Shaping a nanobody interface against Cas2

The target is the CRISPR-associated endoribonuclease Cas2 from Halobacteria: MQVIVVYDVPAKRTRIYRKLLRRRLEHLQYSVFFGELTAGQVTAMKNEIESELEPTDSIVVFEFDNPHAFDHTTFGDADEPGSRFT

The starting binder is a nanobody (VHH) of 122 residues: QWQLVESGGGLVQAGGSLRLSCTASGFTFSLEDMGWYRQTAGNEREWVAFIRSSGRTSYADSVKGRFTISRDNAKNTVYLQMNSLKPEDTAVYYCAALTLTSGVVFKRNVYWGQGTPVTVSS

Backbone model:
Amino acid sequence: MQVIVVYDVPAKRTRIYRKLLRRRLEHLQYSVFFGELTAGQVTAMKNEIESELEPTDSIVVFEFDNPHAFDHTTFGDADEPGSRFT
Amino acid sequence: QWQLVESGGGLVQAGGSLRLSCTASGFTFSLEDMGWYRQTAGNEREWVAFIRSSGRTSYADSVKGRFTISRDNAKNTVYLQMNSLKPEDTAVYYCAALTLTSGVVFKRNVYWGQGTPVTVSS
Repeated sequence: MQVIVVYDVPAKRTRIYRKLLRRRLEHLQYSVFFGELTAGQVTAMKNEIESELEPTDSIVVFEFDNPHAFDHTTFGDADEPGSRFT
Repeated sequence: QWQLVESGGGLVQAGGSLRLSCTASGFTFSLEDMGWYRQTAGNEREWVAFIRSSGRTSYADSVKGRFTISRDNAKNTVYLQMNSLKPEDTAVYYCAALTLTSGVVFKRNVYWGQGTPVTVSS
């Protein structure tokens, strides 16, 4: 199952979600995380999000059952260290 | 039908204290997360304090150390103890029940009370 997570939270709370999401997903850019998870891993991640959610927070989780439902393309200049992404 | 009724607002001098109360009905109070919001004229309501059904609390930075949220599940009541009040705390204060949306979006939906006005004079 492919998953994209986007969060919109106060700056002081971004570390909470970045730490939480990094356990299972890769940081794509800004507040966007991406990866492939099992159904059990998705459930665990959702439970962790719910446990931290405050009135100021909004988190969106997109789930795709097809393992090739989407791909991503990077545009613009990426500061290389290309060896870290391969 | 969910109902939230605030009380305890009024006029107080800067440095003073007030205790707001909110009595709930129409839902299982002990299972719901509760909060307080406030609104000044011409502005959107801003979150002030949050208390989970577990009793865990969170506060907006502007009120940390001065305001305390608490709940009494036996009385279906949530409280906001406001100490060291400042003129900037002048607002209409709203009790809120904060439910969790399920599915794609994780955020809090808010069910509002009527509001109770608080004025802090300098």

The site on Cas2 runs from a helix (Lys46 and Ile49 through Glu52), through a loop (Leu53 through Asp57), into a strand (Ser58 through Val61), with a further contact at Lys12. Numbering is sequential along each chain, without an antibody scheme. Every structure and outcome here comes from a prediction of the interface, and none has been checked by experiment.

The nanobody's CDR3 makes backbone hydrogen bonds with the target strand and reaches over to the helix and loop. CDR2 meets the helix end and the loop, as framework Trp47 also leans on that loop. Each mutant is made from, and compared with, the best nanobody so far, called the reference.

Mutant 1 changes Lys107 to Leu in CDR3, where the lysine rests against target Ser58. It ranks worse than the starting design. The calculation cannot place it reliably, so the cause is uncertain, but a branched, nonpolar side chain may suit this polar neighbor less well.

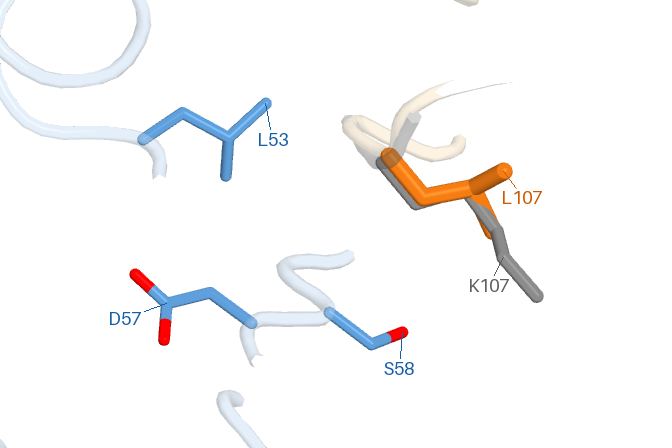
Lys107 to Leu, with the old side chain in gray, the new one in orange, and target Leu53, Asp57 and Ser58 in blue. Here and below, any dashes link polar atoms that lie close in one sampled model; the description keeps to bonds found in a majority of the models.

Mutant 2 combines Arg52 to Leu and Arg56 to Leu in CDR2. Both arginines hydrogen-bond to the backbone of target Ser51, and Arg52 also to that of Leu53. Predicted binding is reduced, and no dependable complex emerges. Leucine side chains cannot donate hydrogen bonds, a plausible cause, though the two mutations cannot be judged separately.

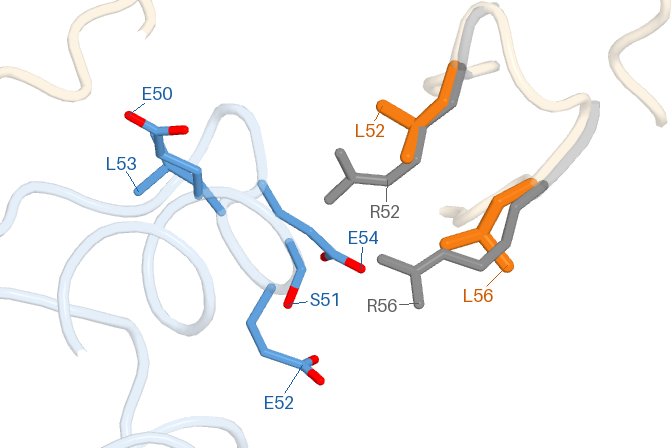
Arg52 to Leu and Arg56 to Leu, overlaid on the reference pose beside target Glu50 through Glu54.

Mutant 3 takes Leu100 to Tyr, at a CDR3 position touching target Glu50 and Leu53. The calculation disfavors it and leaves its placement uncertain. A long, rigid ring may fit poorly where leucine sits against the helix end.

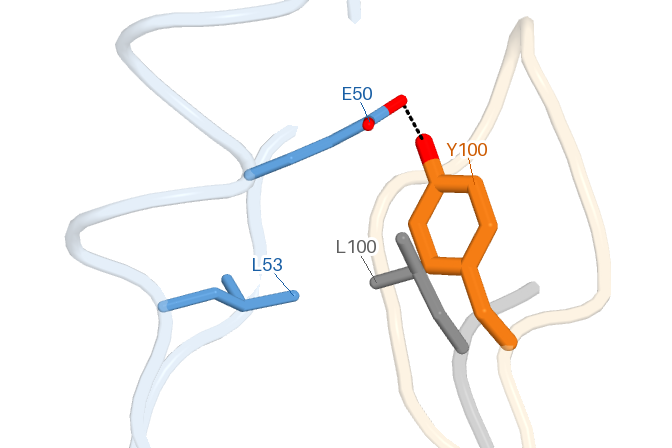
Leu100 to Tyr beside target Glu50 and Leu53.

Mutant 4 pairs Phe50 to Asn in CDR2 with Arg108 to Ala in CDR3. Both original residues lie against target Pro55, and Arg108 hydrogen-bonds to the backbone of target Leu53. Predicted affinity decreases, with no trustworthy geometry to inspect. Shrinking both side chains probably leaves the proline less covered.

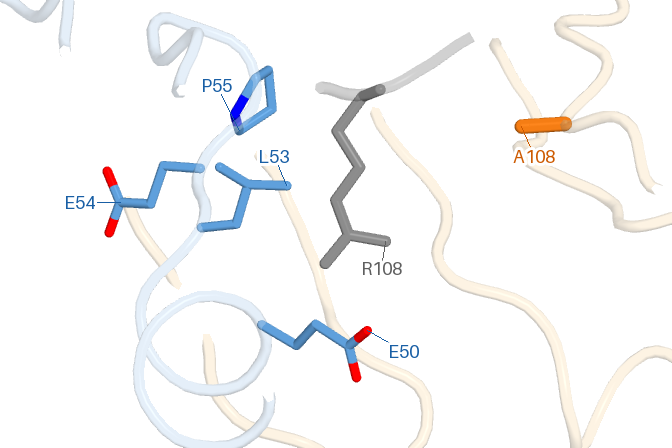
Arg108 to Ala, overlaid on the reference pose near target Leu53, Glu54 and Pro55.

Mutant 5 changes Arg52 to Lys, replacing the group that bonds to the target backbone at Ser51 and Leu53. It ranks worse and has no well-defined binding mode. Since the charge is retained, arginine's reach and its multiple hydrogen-bond donors seem to matter.

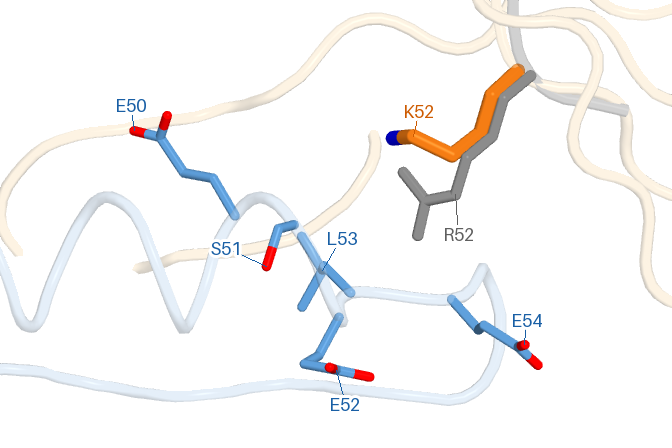
Arg52 to Lys beside target Glu50 through Glu54.

Mutant 6 changes Phe106 to Tyr. This CDR3 ring nestles among target Lys46, Ile49, Glu50, Leu53, Ile59 and Val61, while its backbone pairs with Ile59. Predicted binding is reduced, and the complex becomes uncertain. The added hydroxyl likely pays a price for leaving water to enter a largely hydrophobic pocket.

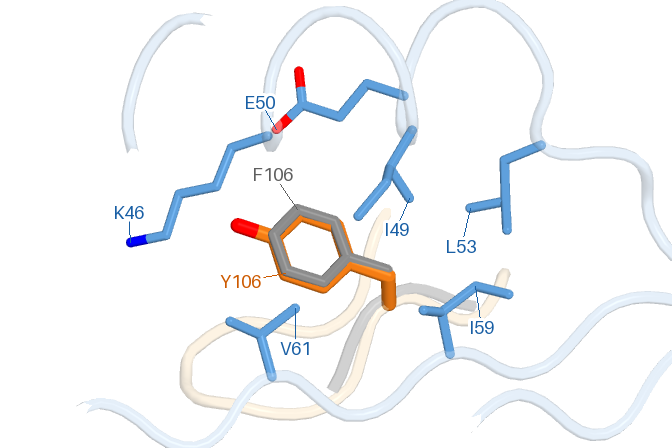
Phe106 to Tyr among target Lys46, Ile49, Glu50, Leu53, Ile59 and Val61.

Mutant 7 carries Val104 to Tyr and Arg108 to Ile, both in CDR3. Val104 pairs its backbone with target Val61 and touches Phe62, while Arg108 engages target Leu53 and Pro55. The pair is disfavored by the calculation, which finds no convincing arrangement. Added bulk at 104, loss of the donor at 108, or both could be responsible.

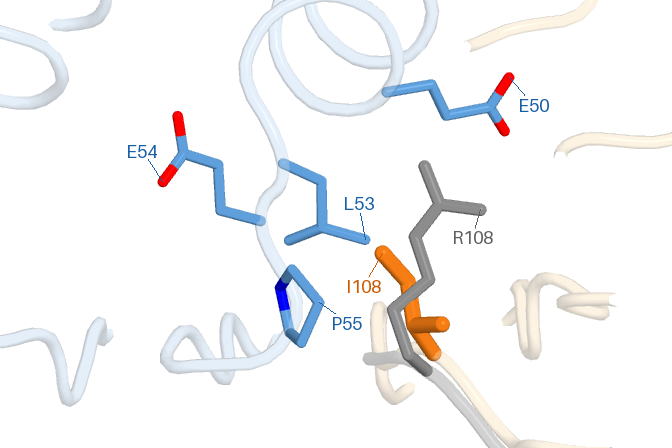
Arg108 to Ile near target Glu50, Leu53, Glu54 and Pro55.

Mutant 8 changes the nanobody's Ser58 to Arg. This CDR2 serine hydrogen-bonds to target Glu54. Predicted affinity decreases, and the model is too uncertain to show new contacts. Arginine could in principle pair with glutamate, but it may be too long for a gap that serine already spans.

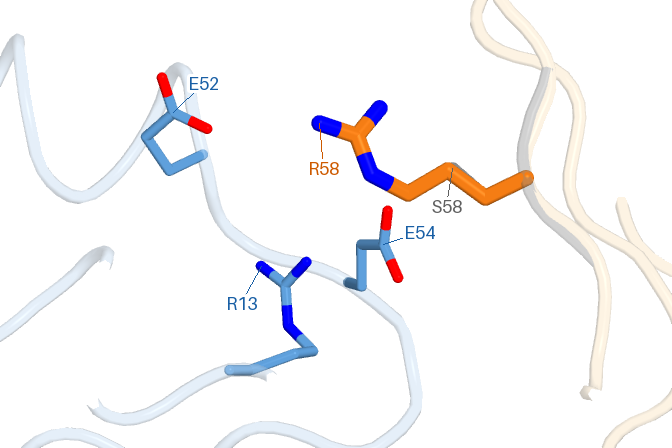
Nanobody Ser58 to Arg, overlaid on the reference pose with target Arg13, Glu52 and Glu54.

Mutant 9 takes Leu100 to His, at the contact with target Glu50 and Leu53. It ranks worse, without a reliable docked structure. Taken with the tyrosine result, this suggests that the spot prefers an aliphatic side chain to a ring bearing polar atoms.

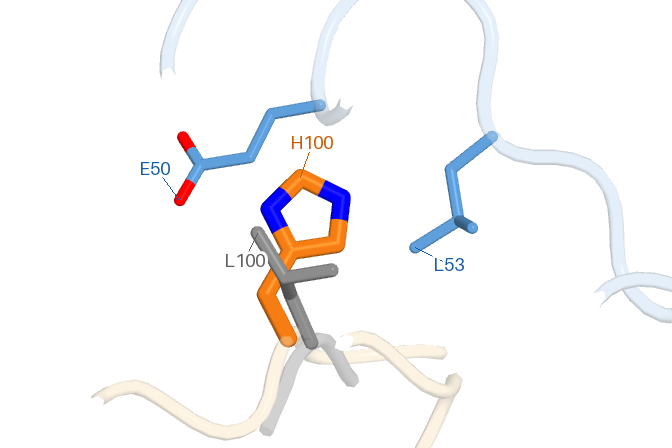
Leu100 to His beside target Glu50 and Leu53.

Mutant 10, still built on the starting design, changes Arg108 to Tyr. The arginine bonds to the backbone of target Leu53 and touches Pro55. Predicted binding is greatly improved, and this becomes the reference. Tyr108 gives up the hydrogen bond and lies along target Leu53, Glu54 and Pro55. Nanobody Arg52 shifts a backbone bond from target Ser51 to Glu50, and Leu100 loses contact with target Leu53. A broad aromatic face probably complements this loop better than a flexible, charged chain.

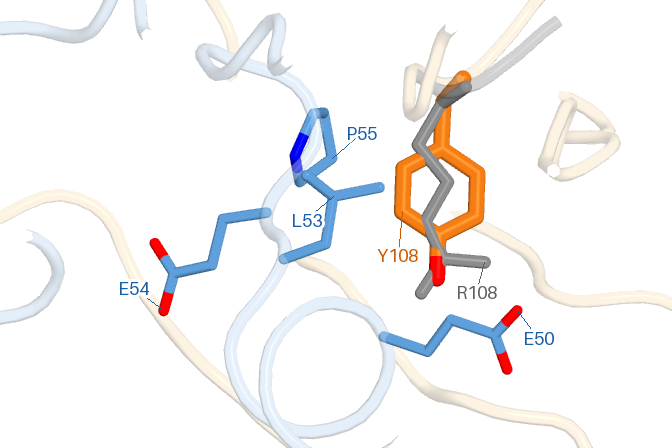
Arg108 to Tyr near target Glu50, Leu53, Glu54 and Pro55.

Mutant 11 combines Arg52 to Tyr with Tyr108 to Glu. Arg52 now bonds to the target backbone at Glu50 and Leu53, and Tyr108 covers the loop. The mutant ranks far worse and cannot be positioned with confidence. It alters a donor and removes a ring from the loop contact at once, so neither mutation can take the blame alone.

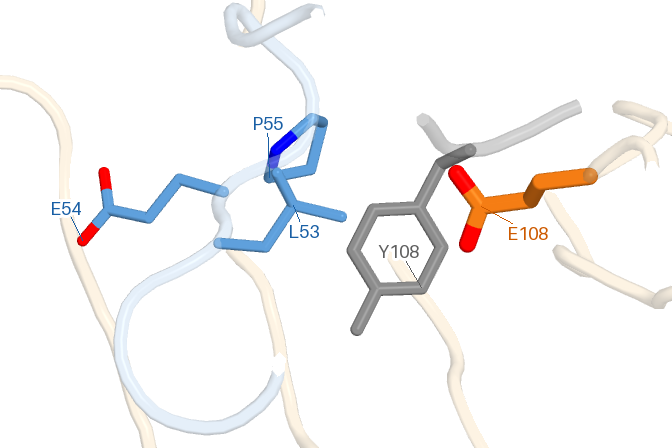
Tyr108 to Glu, overlaid on the reference pose with target Leu53, Glu54 and Pro55.

Mutant 12 makes the single mutation Tyr108 to Asp, at the contact with target Leu53, Glu54 and Pro55. Predicted affinity decreases sharply, and no clear binding mode remains. Aspartate offers little packing surface and may be repelled by target Glu54.

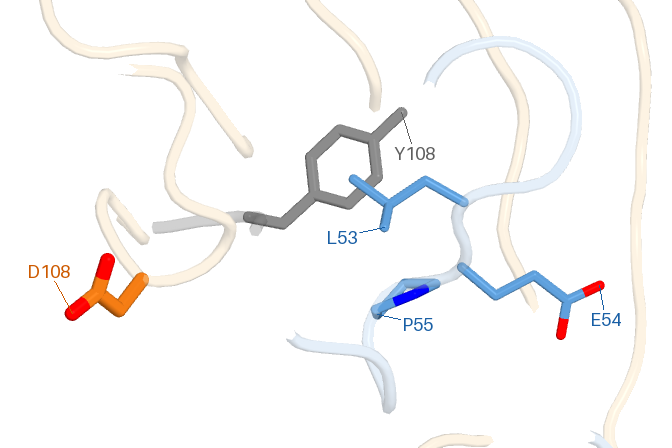
Tyr108 to Asp, overlaid on the reference pose with target Leu53, Glu54 and Pro55.

Mutant 13 changes Gly103 to Phe in CDR3, where glycine only grazes target Lys46. It is favored by the calculation and becomes the reference, keeping Tyr108. The backbone of Phe103 hydrogen-bonds to Lys46. Leu100 regains target Leu53, while Phe106 loses target Glu50. Because the new bond comes from the main chain, replacing flexible glycine may help by steadying CDR3.

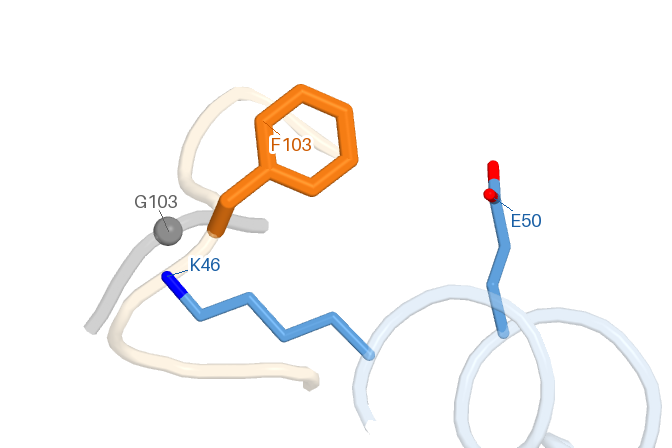
Gly103 to Phe beside target Lys46 and Glu50.

Mutant 14 takes Phe106 to Glu, in the pocket lined by target Lys46, Ile49, Leu53, Ile59 and Val61. Predicted binding is greatly reduced, with no credible placement. Burying a carboxylate among hydrophobic side chains is probably too costly, even with a lysine nearby.

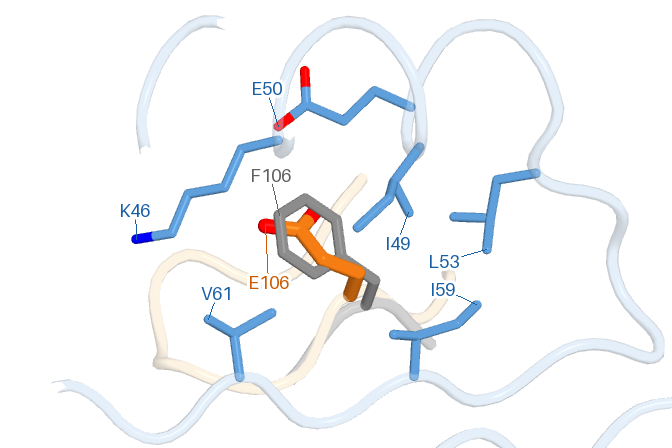
Phe106 to Glu among target Lys46, Ile49, Glu50, Leu53, Ile59 and Val61.

Mutant 15 changes Tyr108 to His. In the current reference, the tyrosine touches target Leu53 and Glu54. The mutant ranks far worse. Yet histidine touches both and Pro55 too, while Phe106 regains target Glu50 and Leu100 loses target Leu53. These contacts do not explain so large a drop; perhaps the smaller, more polar ring packs less effectively.

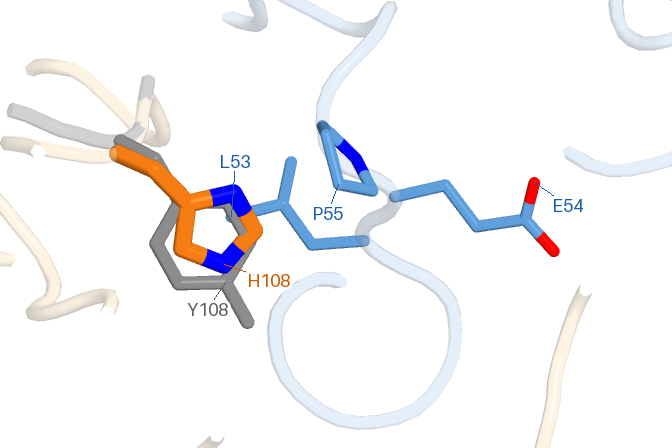
Tyr108 to His beside target Leu53, Glu54 and Pro55.

Mutant 16 pairs Ser54 to Asn in CDR2 with Val110 to Pro in CDR3. Neither original residue makes a persistent contact with Cas2. Predicted affinity increases, and both mutations enter the reference. The new residues also lack lasting contacts, and nanobody Leu98 no longer touches target Pro55, so the contacts leave the gain unexplained. Proline might restrain CDR3, but its effect is not isolated.

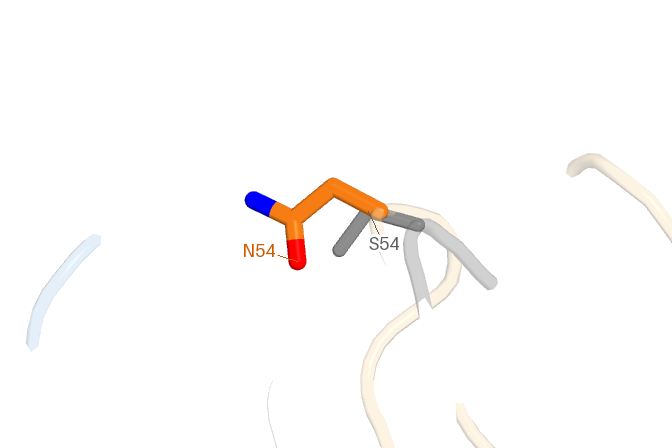
Ser54 to Asn, with no target residue near enough to draw.

Mutant 17 changes Tyr108 to Arg, putting the starting residue where the ring meets target Leu53, Glu54 and Pro55. The calculation strongly disfavors it. Arginine recovers its bond to the Leu53 backbone and touches Leu53 and Pro55, but not Glu54, and nanobody Leu100 loses its Leu53 contact. That hydrogen bond apparently cannot make up for tyrosine's fit.

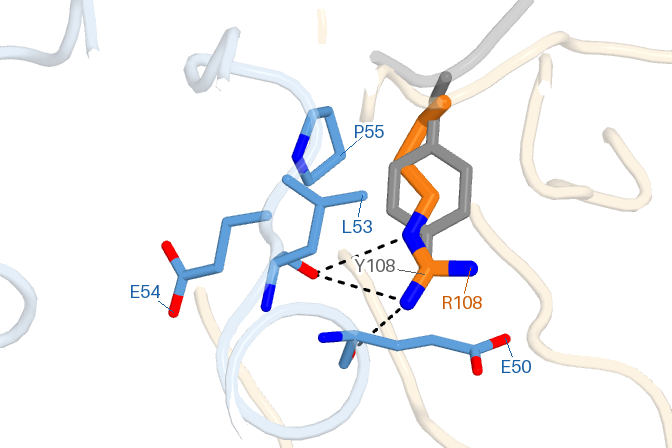
Tyr108 to Arg near target Glu50, Leu53, Glu54 and Pro55.

Mutant 18 combines Val105 to Trp and Phe106 to Ile in CDR3. Val105 rests on target Val60, and Phe106 fills the pocket between helix and strand. Predicted affinity decreases steeply. Trp105 still touches Val60, now joined by nanobody Val104. Ile106 keeps the backbone pairing but loses packing against target Ile59 and Val61. Phe103 loses its bond to target Lys46, and Leu100 its contact with target Leu53. An underfilled pocket is a likely cause, although tryptophan's bulk may contribute.

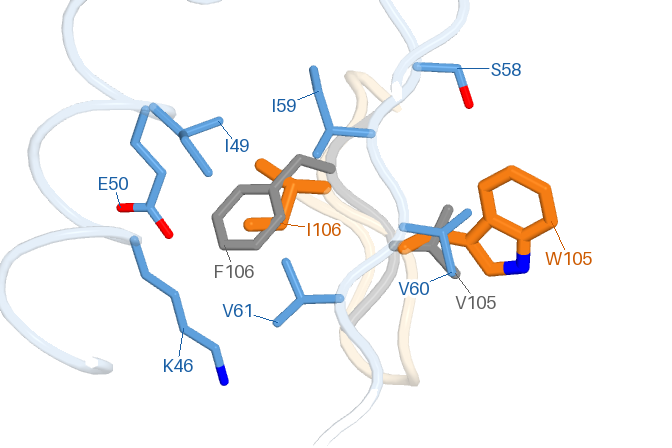
Val105 to Trp and Phe106 to Ile with target Lys46, Ile49, Glu50 and Ser58 through Val61.

Mutant 19 changes Arg52 to Tyr alone. The arginine bonds to the target backbone at Glu50 and Leu53 and lies against Ser51. This mutant ranks worse. Tyrosine bonds to the backbone of target Glu52 and Leu53, but the Glu50 and Ser51 contacts are gone. Its hydroxyl probably caps the helix end less well than a positively charged guanidinium group.

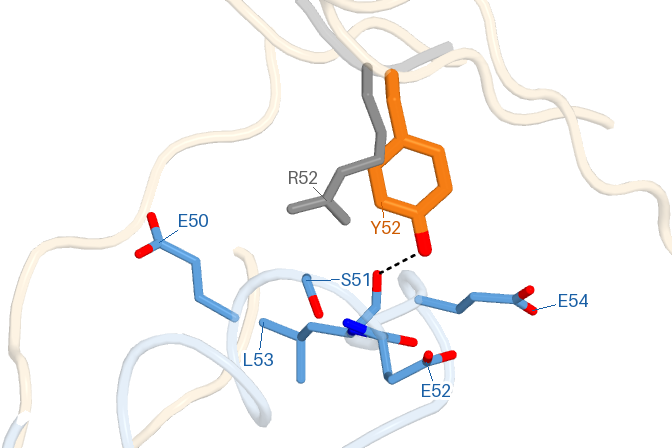
Arg52 to Tyr beside target Glu50 through Glu54.

The best design overall is mutant 16, which carries Ser54 to Asn, Gly103 to Phe, Arg108 to Tyr and Val110 to Pro. It ranks far better than the start and has a confidently predicted interface, in which Phe103 also touches target Glu50.

Its sequence is: QWQLVESGGGLVQAGGSLRLSCTASGFTFSLEDMGWYRQTAGNEREWVAFIRSNGRTSYADSVKGRFTISRDNAKNTVYLQMNSLKPEDTAVYYCAALTLTSFVVFKYNPYWGQGTPVTVSS

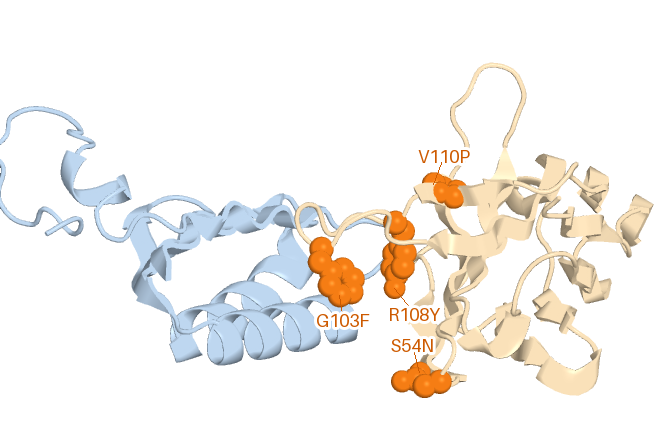
The final complex, with Cas2 in pale blue, the nanobody in pale orange and the side chains that differ from the start as orange spheres.

For this target, the predictions favor a binder with two aromatic anchors: phenylalanine at 106 in the hydrophobic pocket, and tyrosine at 108 along the target loop from Leu53 to Pro55. Around them they favor arginine at 52 to meet the backbone at the helix end, a small hydrogen-bonding serine at 58, leucine at 100 and lysine at 107. Phenylalanine is preferred to glycine at 103, and Asn54 with Pro110 is favored as a pair. The best model also keeps the CDR3 backbone paired with target Ile59 and Val61.

The predictions argue against a hydroxyl or an acid at binder position 106, against aspartate, histidine or arginine at 108, and against polar rings at 100. Even conservative swaps, such as Arg52 to Lys and Phe106 to Tyr, are disfavored, which suggests that this site selects for exact shape and hydrogen-bonding pattern as well as general chemical class.